# A minibinder for a Variovorax response regulator

The target is a response regulator transcription factor from Variovorax, possibly just one domain of it.

Target sequence: PQVTPANAGAAYTLTARWLGWRNLRVDGWGSLGVVRGLALSPSCGHDLRIQSMSLAVFLVEDNLKIRENLIPALAELGSASVMATAESAQEAIEWLAGHKGKWDLVVVDFFLKEGTGLEVVRWCNGRFVGQRVVVLTNYVNEETRNACIEAGADAFFDKSTQLDAFFDFCLARP

Starting minibinder: MLSESERRKFILIARLYFAIAFARASRNGEDAEDALRRVLRRVQAWFKKFFPREFTYAEFRELLREVRER

Modelled complex:
């Protein structure tokens, strides 16, 4: 019986290399149906407040695989429904200008296809009471964190290490 | 034995951590095996926080296989 770190590591490496470097199953993981508002749980359908109390999220994230997996995770782990997505600061700002008051939470990555999440955070300073803006990013340093908070973000989370805190933030409004 | 709800939550969070790790490794030139090991530790730690039992090696491999297939 050889359950050793090397043996376990080899199994991890083969499986993870396939999962991490092959994109063949991306379409199966984040199936297009999952990104719709139909992600509301049927088991909660009898509670009218649940139908109206799910967080409406605008997600600004340019990485397709992260977007496809974050949307169902938000629904299952954060009680939050992504209503729209954007890949650039300009695209996000255009959507936000047309949907004032129509969202509960903006989740925005710091580096985007074009522009930065800082631009989006700054634009959101015109938001209504109760609307929240969170930066969720792989690129964390003290300067970036401080800039986003100073610009008006309600919170700043590292994707790699703080996902549990991020989902707790989504749930914290009892 | 994991409930269907526990299995679904494991698959969702594992896929998300893999997607994040892949994006980071591709951008930074990080060694994929090291990134993978950190991700797997994170997934296990997250799962233990909410489901207080340890994975056996076989269970972990089966869950990872299911993550790949979905």
């Amino acid at each position: 019986p050889q359950v050793t770190p090397a043996n376990a590591g080899a199994a991890y490496t083969l499986t993870a290399r396939w999962l991490g470097w092959r994109n063949l199953r991306v379409d199966g993981w984040g199936s297009l149906g999952v990104v719709r508002g139909l992600a509301l749980s049927p088991s909660c359908g009898h509670d009218l407040r649940i139908q109206s109390m799910s967080l409406a999220v605008f997600l600004v994230e340019d990485n397709l695989k992260i977007r496809e997996n974050l949307i169902p995770a938000l629904a299952e782990l954060g009680s939050a429904s992504v209503m729209a997505t954007a890949e650039s600061a300009q695209e996000a700002i255009e959507w936000l200008a047309g949907h004032k008051g129509k969202w509960d939470l903006v989740v925005v990555d710091f580096f985007l296809k074009e522009g930065t999440g800082l631009e989006v955070v700054r634009w959101c300073n015109g938001r209504f009471v109760g609307q929240r803006v969170v930066v969720l990013t792989n690129y964390v340093n003290e300067e970036t964190r401080n800039a986003c908070i100073e610009a008006g973000a309600d919170a700043f989370f590292d994707k790699s290490t703080q996902l549990d805190a991020f989902f707790d933030f989504c749930l914290a409004r009892p | 034995m994991l409930s269907e709800s526990e299995r679904r939550k494991f698959i969702l969070i594992a896929r998300l951590y893999f997607a994040i790790a892949f994006a980071r490794a591709s951008r930074n030139g990080e060694d994929a095996e090291d990134a993978l090991r950190r991700v797997l530790r994170r997934v296990q730690a997250w799962f233990k926080k909410f489901f207080p039992r340890e994975f056996t090696y076989a269970e972990f491999r089966e869950l990872l296989r299911e993550v790949r297939e979905r």

All structures and binding effects here are predicted by computation, and none is an experimental finding.

## Helix 1 around positions 16 and 20

Round 1 tries I20Q/R42N/L64I/R70Y. Binder Ile20 packs against target Ile66, Lys159 and Leu163, and binder Arg42 against target Thr161. With these substitutions, the binder is predicted to hold the target far less firmly, so the start remains the working design. No reliable pose emerges. A polar amide may suit that largely greasy site poorly, though the other changes could share the blame.

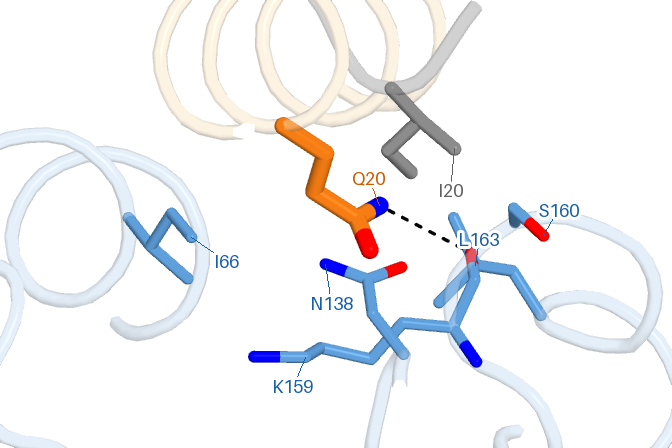
I20Q beside target Ile66, Lys159 and Leu163, with the old side chain gray, the new one orange and target residues blue. Only one of the repeated predictions is pictured each time, with dashes for its possible hydrogen bonds; only those that persist from model to model count as bonds in the text.

Round 2 is L16F/R27A/R68H. Binder Leu16 sits against target Asn69, Leu70, Leu163 and Phe167, while Arg27 and Arg68 touch target Tyr139 and Leu19, respectively. Predicted binding trails the working design badly. The variant has no dependable pose, and one possibility is that phenylalanine fits poorly in leucine's place.

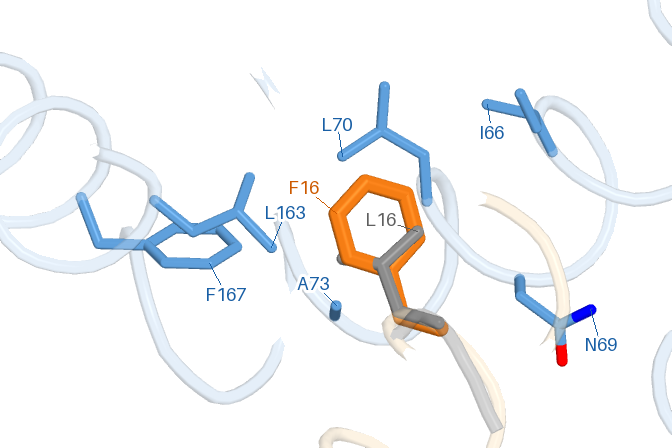
L16F overlaid on the earlier pose, near target Leu70, Leu163 and Phe167.

Round 3 brings R24F/R27Q/R61K/E69Q. Binder Arg24 hydrogen-bonds to target Ser160, and Arg27 lies on target Tyr139. All told, the variant is modelled to bind about as before, and it is not kept. In a different pose, Phe24 rests on target Asn138 and Gln27 has no lasting partner, suggesting that neither arginine is indispensable.

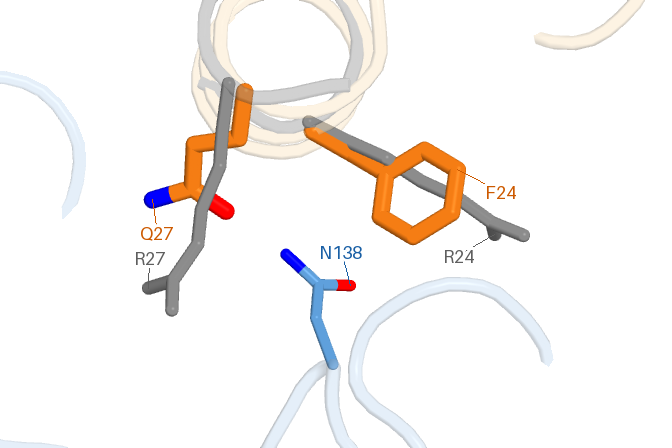
R24F/R27Q near target Asn138, with the old binder overlaid on the new pose.

Round 4 tests R15I/L16N/Y17W/R27Q. Binder Arg15 grazes target Asn69, Leu16 and Tyr17 share target Leu163, and Arg27 meets target Tyr139. The call here is that predicted binding is sharply down. The model finds no convincing pose; plausibly, asparagine cannot replace leucine's hydrophobic packing.

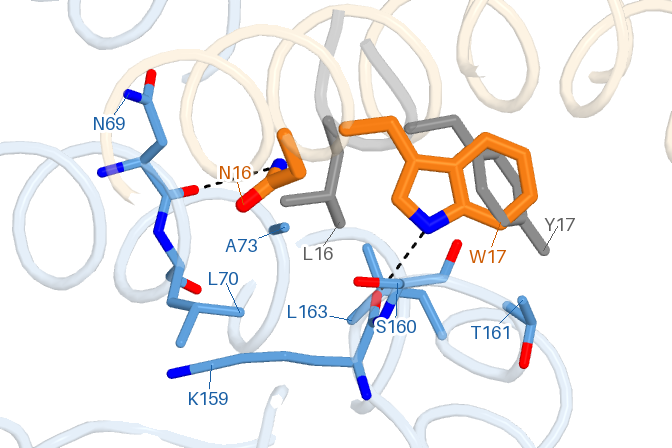
L16N/Y17W near target Asn69, Leu70 and Leu163.

Round 5 makes F18L/I20G/L40F/R68S. Of these binder residues, only Ile20, at target Ile66, Lys159 and Leu163, and Arg68, at target Leu19, make steady contacts. Predicted binding goes down. The binder docks differently, with Leu18 on target Trp18 and Leu19, Ser68 on target Trp18, and Gly20 making a backbone hydrogen bond to target Asn138. These apparently do not repay the lost isoleucine packing.

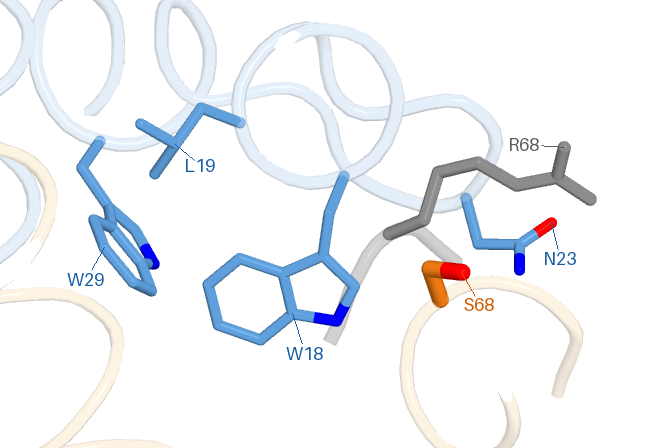
R68S near target Trp18 and Leu19.

Round 6 is L16I/R27H/E33D/R42D. Binder Leu16 occupies the patch around target Leu70 and Phe167, with Arg27 on target Tyr139 and Arg42 on target Thr161. This mutant should bind much less avidly than the working design, which is still the start. No trustworthy pose remains to explain why, although isoleucine's branch near the backbone may matter.

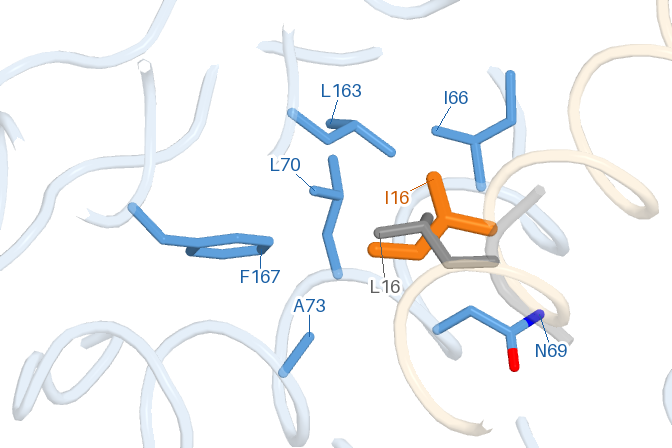
L16I among target Leu70, Leu163 and Phe167.

## Helix 1 and the surface around target Asn138

Round 7 introduces A23E/S26A/N28Y. Binder Ala23 only brushes target Asn63 and Ile66, and the other two make no steady contact. With these substitutions, the binder is predicted to hold the target far more firmly, and this becomes the working design.

Glu23 forms a salt bridge with target Lys159, hydrogen-bonds to target Asn63 and Asn138, and packs on target Ile66. These interactions presumably outweigh repulsion from the target's nearby Glu61, Asp62 and Asp109. Binder Tyr28 covers target Phe111, Asn138 and Tyr139, and the shifted pose lets Arg24 hydrogen-bond to target Asn138. Glu23 and Tyr28 both look useful, but their contributions cannot be separated.

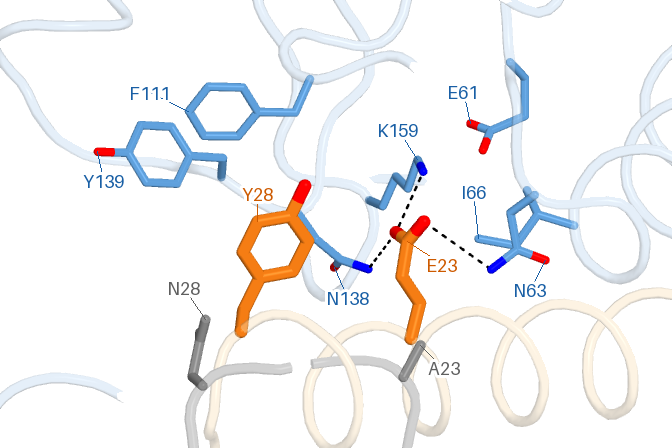
A23E/N28Y with target Asn63, Phe111, Asn138, Tyr139 and Lys159.

Round 8 tries K9Y/A35Y/R42N/E66A. Binder Lys9 lies against target Glu76 and Leu77, and Arg42 hydrogen-bonds to the backbone of target Thr161. Computed binding falls short of the working design. Tyr9 retains only target Leu77, Tyr35 reaches target Ala11, and Asn42 bonds to the backbone of target Ser160. The shift also costs binder Arg24 its bonds to target Asn138, and Arg27 a salt bridge with target Asp62, which may explain the decline.

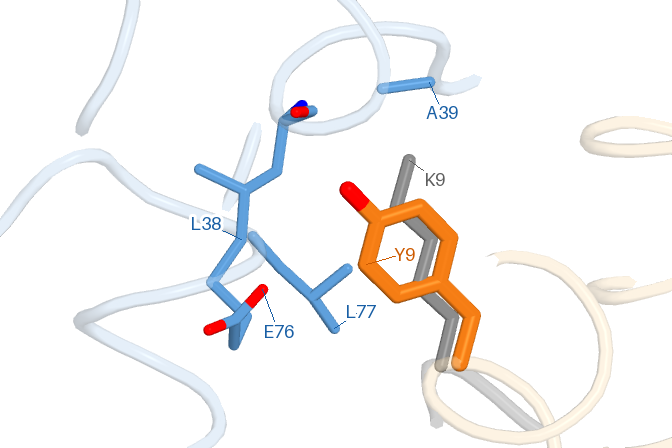
K9Y near target Glu76 and Leu77, with the old binder overlaid on the new pose.

Round 9 is I20L/Y28R/R68W. Binder Ile20 now also touches target Ser160 and Asn138, Tyr28 covers the target's Phe111 and Tyr139, and Arg68 skims target Trp18. Overall, the variant is expected to bind far more weakly. Leu20 keeps the main packing but loses Ser160 and Asn138, while Arg28 trades aromatic packing for a hydrogen bond to the target's Asn138 backbone. Binder Glu23 and Arg24 lose hydrogen bonds too, so the whole polar network seems disturbed.

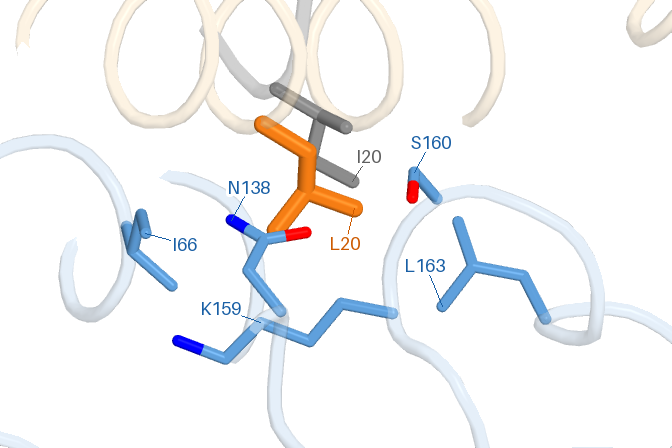
I20L beside target Ile66, Asn138, Lys159, Ser160 and Leu163.

Round 10 tests K9E/E23D/R61I/R70F. Binder Lys9 adjoins target Glu76 and Leu77, and Glu23 bridges to target Lys159. The prediction is a steep drop in binding, with no credible pose. The shorter Asp23 may miss its partners while still facing acidic neighbours, and Glu9 could repel target Glu76.

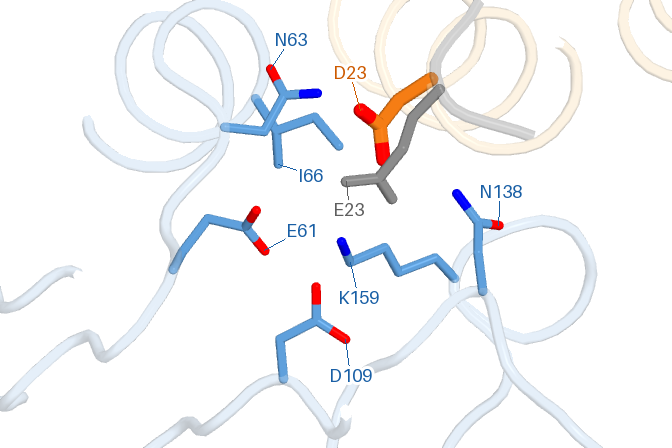
E23D overlaid on the earlier pose, near target Asn63, Asp109, Asn138 and Lys159.

## Helix 1 and the flanking contacts

Round 11 makes L16I/R68L/E69M. Binder Leu16 reaches target Asn69, Leu70, Leu163 and Phe167, Arg68 skims target Trp18, and Glu69 is free. Modelled binding declines. Ile16 no longer reaches Phe167, although Leu68 gains target Leu19 and Trp21, and Met69 gains target Leu24. Taken with round 6, this suggests that shape matters at position 16 as well as hydrophobicity.

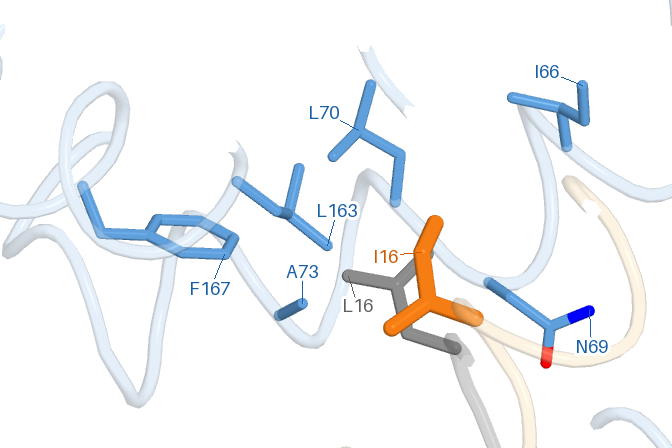
L16I beside target Asn69, Leu70, Leu163 and Phe167.

Round 12 brings A19L/F22L/E66D. Only binder Ala19 has steady partners, target Lys65 and Ile66. The mutant should bind less avidly than the working design. Leu19 exchanges Ile66 for target Asn69, and binder Arg24 loses a hydrogen bond to target Asn138. The extra bulk may be nudging the helix aside.

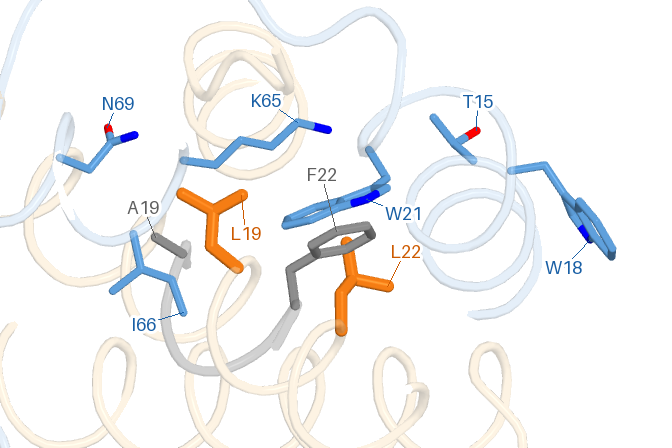
A19L/F22L near target Lys65, Ile66 and Asn69.

Round 13 is E23Q/R27H/A32E/E69F. Binder Glu23 and Arg27 form salt bridges with target Lys159 and Asp62, respectively. With these changes, the predicted grip loosens, so the round 7 design stays. Gln23 still hydrogen-bonds to target Asn138 and His27 packs on target Tyr139, but both bridges are gone. A new one, from binder Glu32 to target Arg22, apparently cannot compensate. With round 10, this hints that position 23 needs both length and charge.

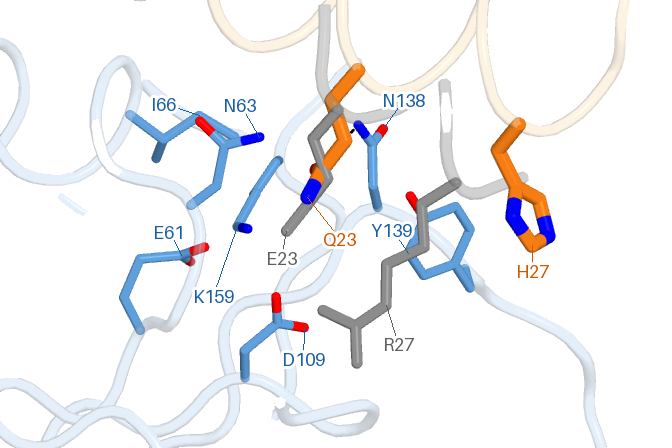
E23Q/R27H near target Asn63, Asn138, Tyr139 and Lys159.

## Helix 2 near target Asp164

Round 14 tries R27M/R42E/A45K/W46L. Binder Arg27 pairs with target Asp62, Arg42 bonds to the target's Thr161 backbone, Ala45 is free, and Trp46 spans target Leu77, Leu163, Asp164 and Phe167. Predicted binding surpasses the working design, and all four are carried forward.

Lys45 takes over the Thr161 backbone bond and adds a salt bridge to target Asp164, a plausible source of the gain, though it is not tested alone. Leu46 keeps tryptophan's partners except Leu77, which binder Phe50 picks up. Met27 packs on target Asn138 and Tyr139, while binder Arg24 loses its Asn138 bonds and Tyr28 leaves target Phe111.

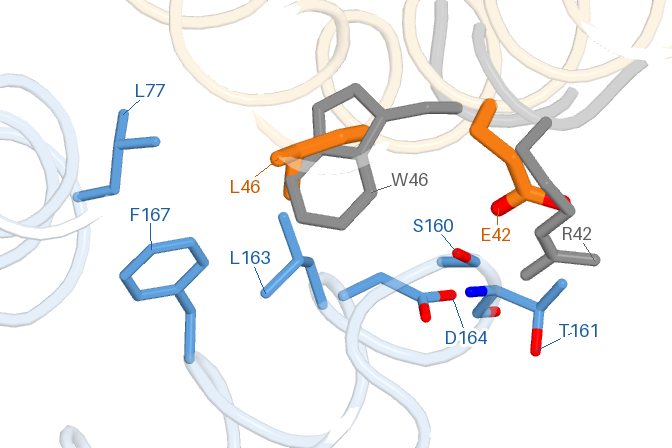
W46L/R42E near target Thr161, Leu163, Asp164 and Phe167.

## Along helix 1, from target Glu76 to Ser160

Round 15 tests L12I/A32D/L36M. Binder Leu12 packs on target Pro72, Ala73 and Glu76, and Ala32 on target Trp18. All told, modelled binding is about the same, and the working design stands. Ile12 gives up Pro72 and Asp32 leaves Trp18, so those contacts seem dispensable.

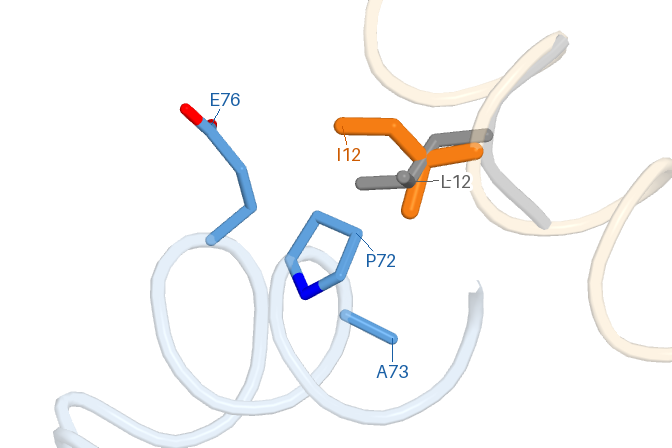
L12I near target Pro72, Ala73 and Glu76, with the old binder overlaid on the new pose.

Round 16 is Y17V/R24K/L36M/T56S. Binder Tyr17 leans on target Leu163, and Arg24 on target Asn138 and Ser160. The call is that predicted binding is up, making this the working design. Lys24 adds a hydrogen bond to Ser160, Val17 only grazes Leu163, and binder Leu16 regains target Phe167. The smaller valine may let the helix settle, but no substitution is isolated.

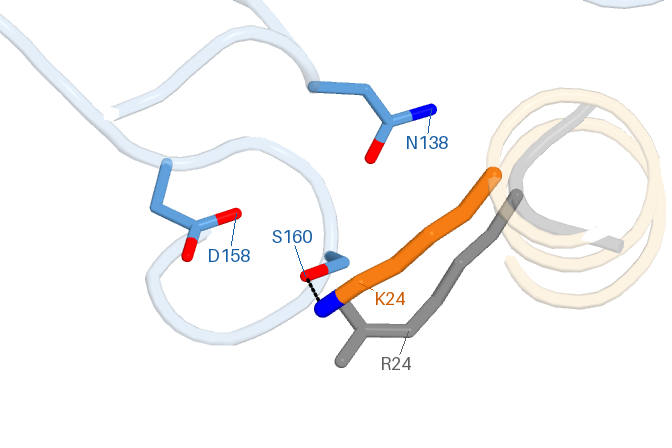
R24K beside target Asn138, Asp158 and Ser160.

Round 17 makes L12D/F22Q/E42I. Binder Leu12 rests on target Pro72, Ala73 and Glu76, Phe22 on target Thr15, and Glu42 on target Ser160 and Thr161. Predicted binding falls sharply, and the variant is set aside. Asp12 puts a negative charge beside target Glu76, whose salt bridge with binder Lys9 disappears, while Gln22 and Ile42 make only glancing contacts. Repulsion and lost packing probably both contribute.

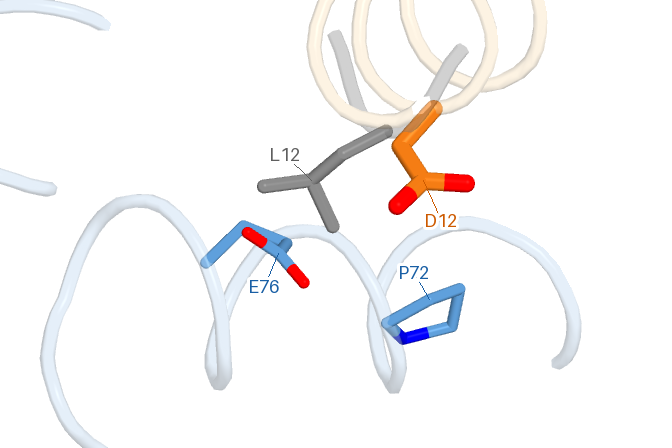
L12D near target Pro72 and Glu76, with the old binder overlaid on the new pose.

## What this target wants

The best design comes from round 16 and includes the substitutions of rounds 7 and 14. It is predicted to bind far better than the start, with a confidently modelled interface.

Final minibinder: MLSESERRKFILIARLVFAIAFEKAAMYGEDAEDAMRRVLREVQKLFKKFFPREFSYAEFRELLREVRER

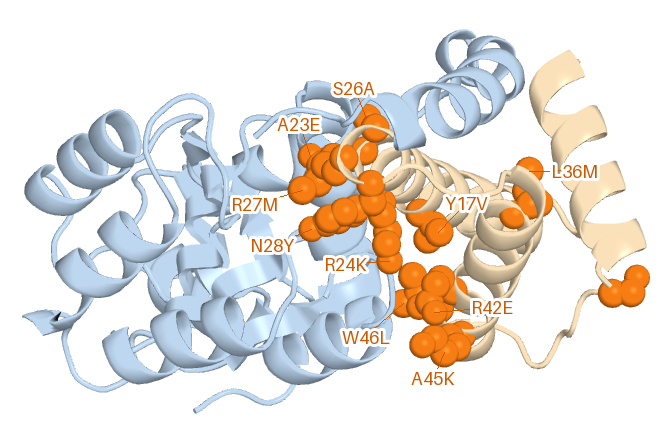
The final complex, with the target pale blue, the binder pale orange and side chains that differ from the start as orange spheres.

The predictions favor a closely fitted hydrophobic centre: binder Leu16 against target Leu70, Leu163 and Phe167, Ile20 against target Ile66 and Leu163, and a small Ala19 alongside. Binder Leu46 and Phe50 extend this packing from helix 2, and either leucine or isoleucine serves at position 12.

Around that centre, they favor well-placed charges. Binder Glu23 reaches target Lys159, Asn63 and Asn138, and Lys24 bonds to target Ser160. Binder Lys9, Lys45 and Lys49 pair with target Glu76, Asp164 and Asp168, respectively.

They argue against replacing binder Leu16 or Ile20, even conservatively, enlarging Ala19, shortening or neutralizing Glu23, and placing acids at positions 9 or 12 near target Glu76. Because every round changes several residues, each of these preferences is an inference.